Editing an antibody Fv against NusA

The target was the probable transcription termination protein NusA from Thermoplasma acidophilum.

Target sequence: MEMNEITVDNETMAHIAIFEKIARIELMECVENEDMILFVVGEHKMAEMFRKNKEVISQLKEKINKHILVAEVSRDLLTFVRNIFFRYGVNEIQISWKNNRTDIVVGVKPEEIGKVIGKEGKNIKLFKDAVSRYFNVNSISVKQ

Starting heavy chain (HC) and light chain (LC), each numbered sequentially: VH: QVQLQESGPGLVKPSETLSLTCTVSGFYKRGRSIHWVRQAPGKGLEWLGVINDDGDTSYNTPFTSRLTISVDTSKNQFSLKLSSVTAADTAVYYCARSFSTSFSHWGQGTLVTVSS VL: EIVLTQSPDFQSVTPKEKVTITCRASQSIKEFLHWYQQKPDQSPKLLIKHADFLVSGIPSRFSGSGSGTDFTLTINSLEAEDAATYYCQQYYGSRVTFGQGTKLEIK

All structures and binding outcomes here were computed predictions, not measurements.

1. The first step was HC S58→A + HC S100→L + HC T101→V. In CDR-H3, S100 touched target I16 and T101 touched target M13, while S58 in CDR-H2 had no steady partner. Following these edits, the binder was predicted to bind about as tightly as the start, which was kept. The pose shifted: A58 met target E2 and M3, and L100 added target L27, but HC R32 lost its salt bridge to target E29. Gains and losses may have cancelled.

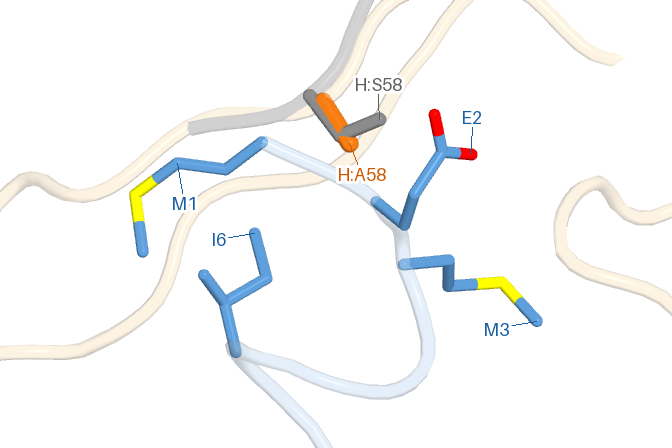
HC S58→A, with the old side chain gray, the new one orange, and target M1, E2, M3 and I6 blue. The close-ups each come from a single predicted structure, whose polar contacts are dashed; only those that persist from model to model count as bonds in the text.

2. Next, HC S100→L alone enlarged the serine lying against target I16. The computed verdict was roughly neutral, and the edit was dropped. Leucine also reached target L27 and E29, but the binder moved and HC F99 lost target I16, suggesting that packing was merely redistributed.

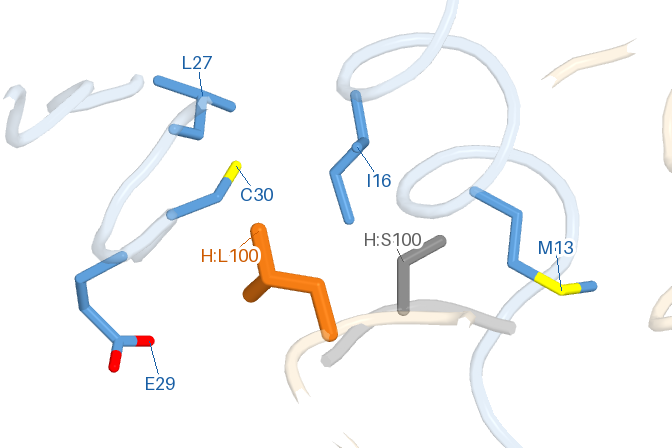
HC S100→L beside target I16, L27 and E29.

3. In HC G31→H + HC N52→D + HC D56→R, the CDR-H1 glycine had grazed target E29 and R133, and neither CDR-H2 residue had a lasting contact. The set strengthened predicted binding and became the best design so far. D52 and R56 both settled against target I6, and HC S58 hydrogen-bonded to that residue's backbone, while H31 found no steady partner. A better hold around I6 may explain the gain, though no edit was tested alone.

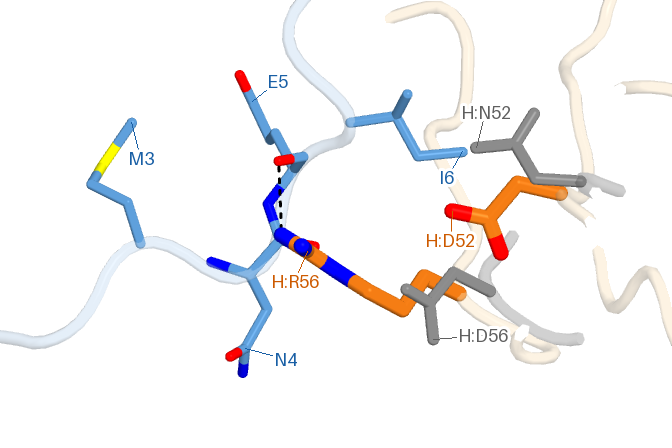
HC D56→R + HC N52→D near target M3, N4, E5 and I6.

4. This step combined HC K29→I + HC R56→N + HC F99→H + HC S100→L. K29 shared a backbone hydrogen bond with target R133 and touched Y134 and F135. F99 covered target I16 and L27 through C30, while R56 and S100 touched target I6 and I16, respectively. The result was a looser predicted binder than the best design so far. In a shifted pose, I29 only brushed target R133, and H99 kept just target M28, hydrogen-bonding to its backbone. Lost nonpolar packing probably outweighed that bond.

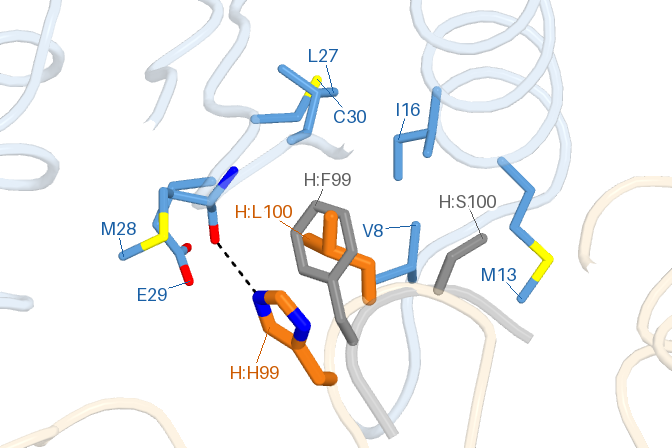
HC F99→H + HC S100→L with target I16 and L27 through C30.

5. Then came HC S58→I + HC F99→M + LC K49→H + LC F53→Y. S58 bonded to the target's I6 backbone, and F99 covered the patch around target L27. Framework residue K49 formed salt bridges with target E20 and E26, which F53 in CDR-L2 also touched. With these edits, the binder was expected to bind far less tightly. It could not be placed reliably, so its contacts were unknown. Replacing lysine with a mostly uncharged histidine beside two glutamates was one plausible cost.

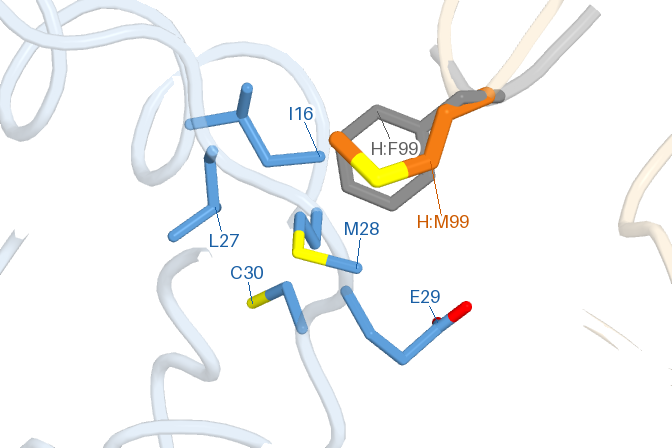
HC F99→M with target I16 and L27 through C30.

6. HC Y28→S + HC R56→E + HC S100→A + LC E31→I changed residues touching target Y134, I6, I16 and, faintly, K21, in that order. The modelled effect was about neutral, so none was kept. S28 hydrogen-bonded to the target's R133 backbone, E56 and A100 kept their partners, and I31 grazed target A17. The tolerated charge reversal hinted that HC position 56 did not need to be positive.

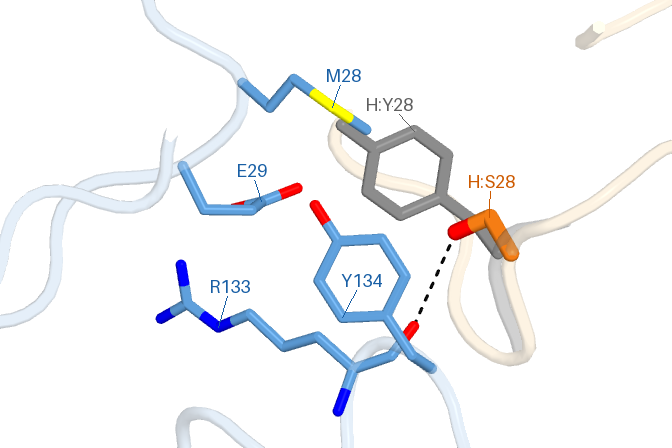
HC Y28→S near target R133 and Y134.

7. The next set was HC Y28→R + HC K29→W + HC R30→E + LC R95→H. The three CDR-H1 residues lay along target R133 to F135, with R30 near the like-charged R133, and R95 in CDR-L3 paired with target E5. The edits weakened predicted binding. R28 spread over target Y134 to N136, but W29 and E30 only skimmed target R133, and H95 had no steady contact. Losing the E5 salt bridge and K29's backbone bond may have outweighed any relief from repulsion.

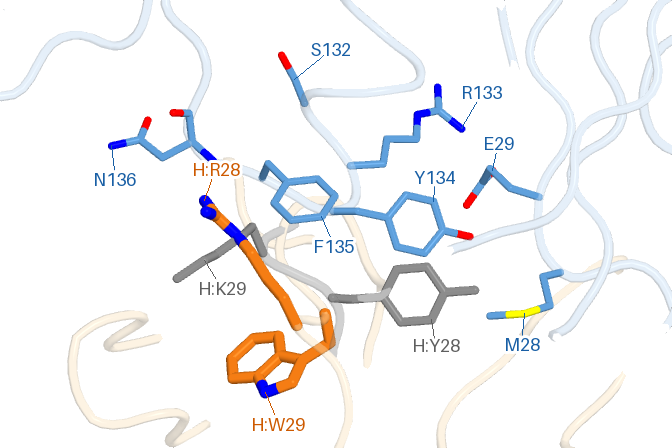
HC Y28→R + HC K29→W along target S132 through N136.

8. HC R30→K + HC S100→L + LC R95→K altered the residues facing target R133, I16 and E5, respectively. The resulting binder was modelled as about level with the best design so far, which stayed. Both lysines preserved the arginines' charge relationships. L100 added target T12 and M13, but HC F99 lost target L27 and M28, apparently another even trade.

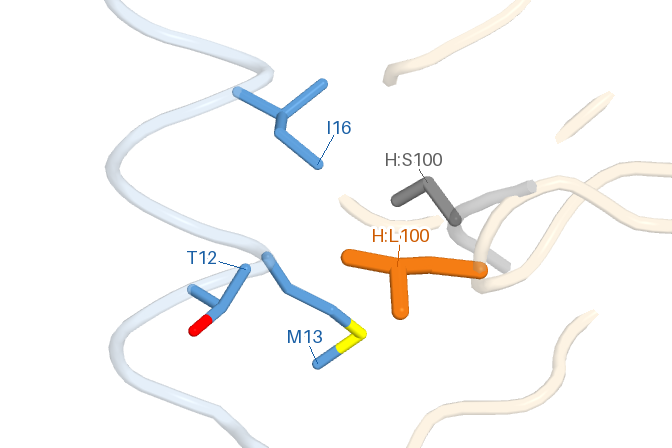
HC S100→L beside target T12, M13 and I16.

9. This step made HC S58→A + HC S98→F + HC S100→L + LC K30→L. S58 bonded to the target's I6 backbone and S100 touched target I16, while the other two had no regular partners. Following the edits, predicted binding was tighter, and all four were carried forward. The pose shifted, with F98 against target M3, T7 and M13, L100 against target I16 and L27, and A58 against target E2. LC L30 stayed unengaged, and HC F99 shed several contacts. Since L100 alone had been neutral, the new ring's largely nonpolar packing was a plausible contributor, though never isolated.

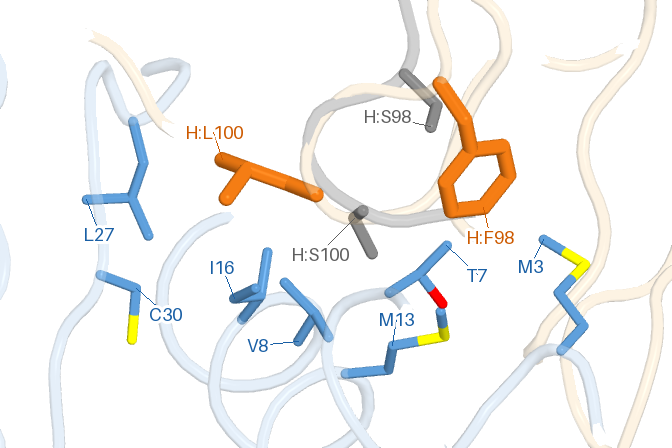
HC S100→L + HC S98→F with target M3, T7, M13, I16 and L27.

10. LC Y91→N replaced a CDR-L3 tyrosine that rested on target M13 and made a backbone hydrogen bond with target N10. The edit was computed to stabilize binding, giving a new best design so far. Asparagine itself hardly reached the target, but LC F32 gained target N10 and M13, and LC S56 gained a backbone hydrogen bond with target E26. Removing the bulky ring perhaps let the light chain seat better.

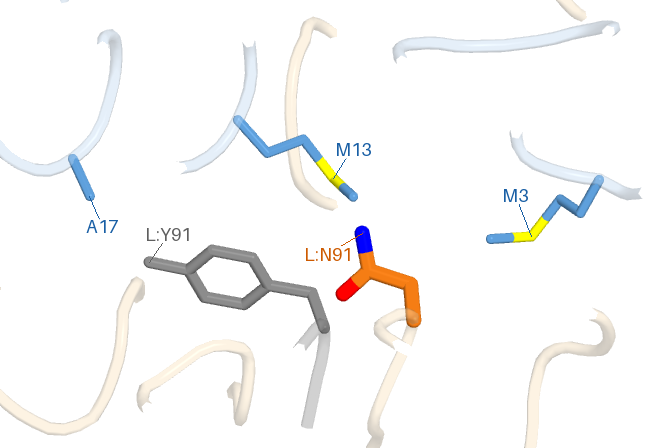
LC Y91→N near target M3, M13 and A17.

11. HC R30→Y removed the positive charge beside target R133. It left predicted binding about as it was and was not adopted. Tyrosine lay against target M28 and Y134, while LC Y92 lost its packing with target N10. The charge repulsion may therefore have cost little.

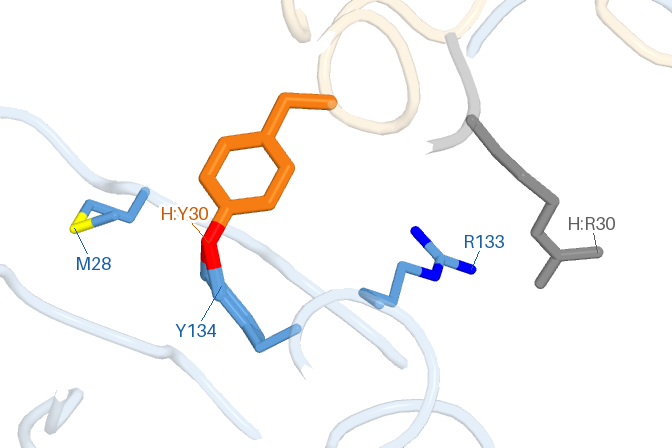
HC R30→Y with target M28, R133 and Y134, the old binder overlaid on the new pose.

12. Before HC Y28→L + HC T101→V + LC F53→Y, Y28 touched target R133 and Y134, T101 touched target M13 and I16, and F53 touched target E20 and E26. The resulting binder was predicted to be looser than the best design so far. L28 kept only target Y134, V101 retained both partners, and Y53 added hydrogen bonds to the target backbone at I25 and E26. These contacts did not clearly explain the decline.

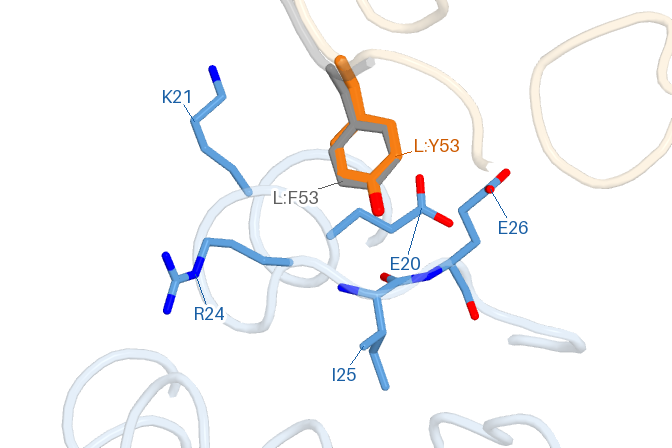
LC F53→Y beside target E20, I25 and E26.

13. Next came HC V50→Q + HC R56→F + LC H50→V. Both HC residues touched target I6, with R56 also on target M1, and the CDR-L2 histidine touched target A17 and hydrogen-bonded to E20. After these edits, the binder was expected to bind far less tightly. The pose moved, Q50 and F56 made no lasting contact, HC D52 lost target I6, and LC V50 kept only target A17. Weakening two separate anchors at once was a likely cause.

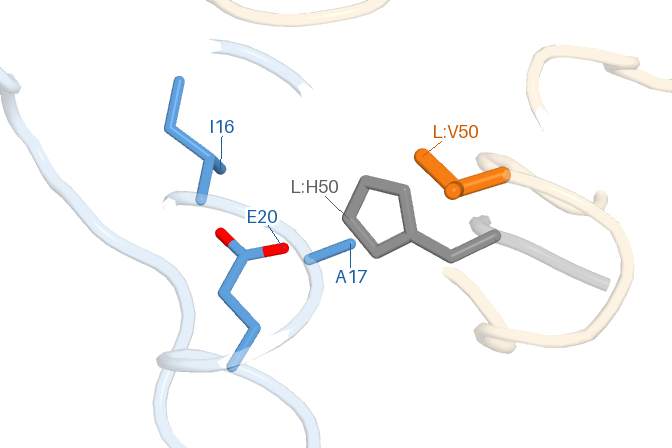
LC H50→V with target I16, A17 and E20.

14. In HC Y28→L + HC R56→S + HC A58→S + HC F99→N, Y28 had touched target R133 and Y134, R56 target M1 and I6, and F99 target M28. A58 had only brushed the target's N-terminal residues. The computed verdict was destabilizing. In a shifted pose, L28 reached target M28, V73 and R75, and S58 hydrogen-bonded to target E5. However, N99 made scant contact, and HC positions 50, 52 and 56 all lost target I6, which probably mattered more.

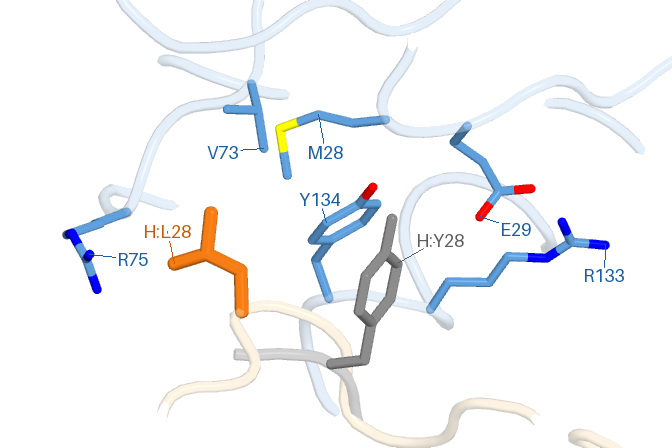
HC Y28→L among target M28, V73, R75 and Y134.

15. LC V96→S changed a CDR-L3 valine lying against target M3. The edit weakened modelled binding and was discarded. Serine still touched M3, so the explanation may lie in chemistry: a small polar side chain complements methionine less well than a nonpolar one.

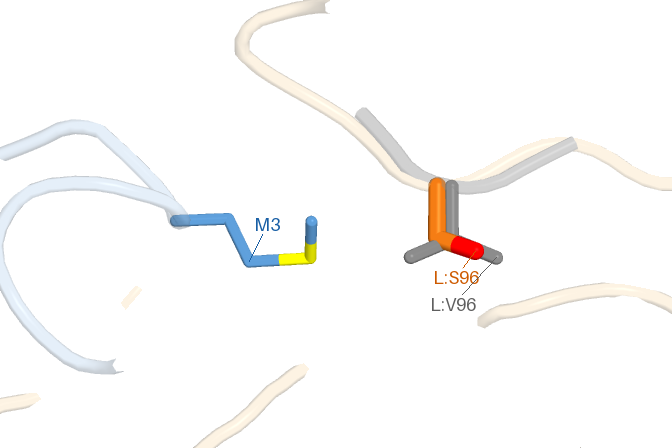
LC V96→S beside target M3.

The overall best came from step 10 and was predicted to bind far better than the start. It carried HC G31→H + N52→D + D56→R + S58→A + S98→F + S100→L, together with LC K30→L + Y91→N.

Final sequence: VH: QVQLQESGPGLVKPSETLSLTCTVSGFYKRHRSIHWVRQAPGKGLEWLGVIDDDGRTAYNTPFTSRLTISVDTSKNQFSLKLSSVTAADTAVYYCARFFLTSFSHWGQGTLVTVSS VL: EIVLTQSPDFQSVTPKEKVTITCRASQSILEFLHWYQQKPDQSPKLLIKHADFLVSGIPSRFSGSGSGTDFTLTINSLEAEDAATYYCQQNYGSRVTFGQGTKLEIK

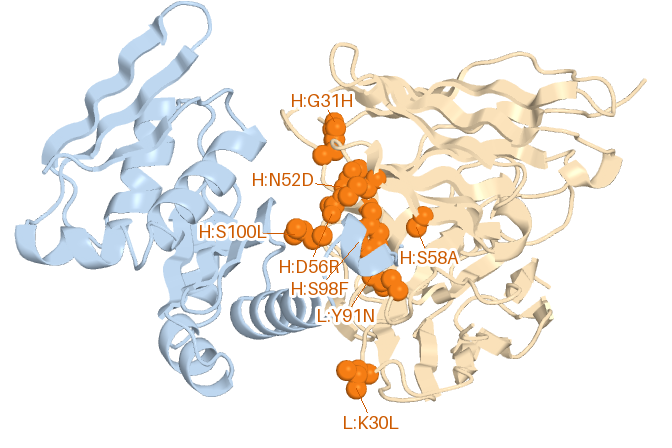
The final complex, with the target pale blue, the binder pale orange and side chains differing from the start as orange spheres.

The predictions favored a binder that covered the target's nonpolar side chains: HC V50, D52 and R56 around target I6, LC V96 on target M3, and HC F98, F99, L100 and T101 across target T7, M13, I16, L27 and M28. They preferred valine to serine at LC 96, and asparagine to tyrosine at LC 91. The favored design also matched charges, with LC K49 facing target E20 and E26, LC E31 and D52 facing target K21, and HC R32 facing target E29. LC H50 hydrogen-bonded to target E20, and HC Y28 and K29 rested on target Y134, while HC 30 was tolerant.

Combined edits suggested avoiding replacement of HC F99 or LC K49, bulky hydrophobic residues at HC 29, and changes that pulled CDR-H2 off target I6. Extra contacts alone did not reliably improve predicted binding.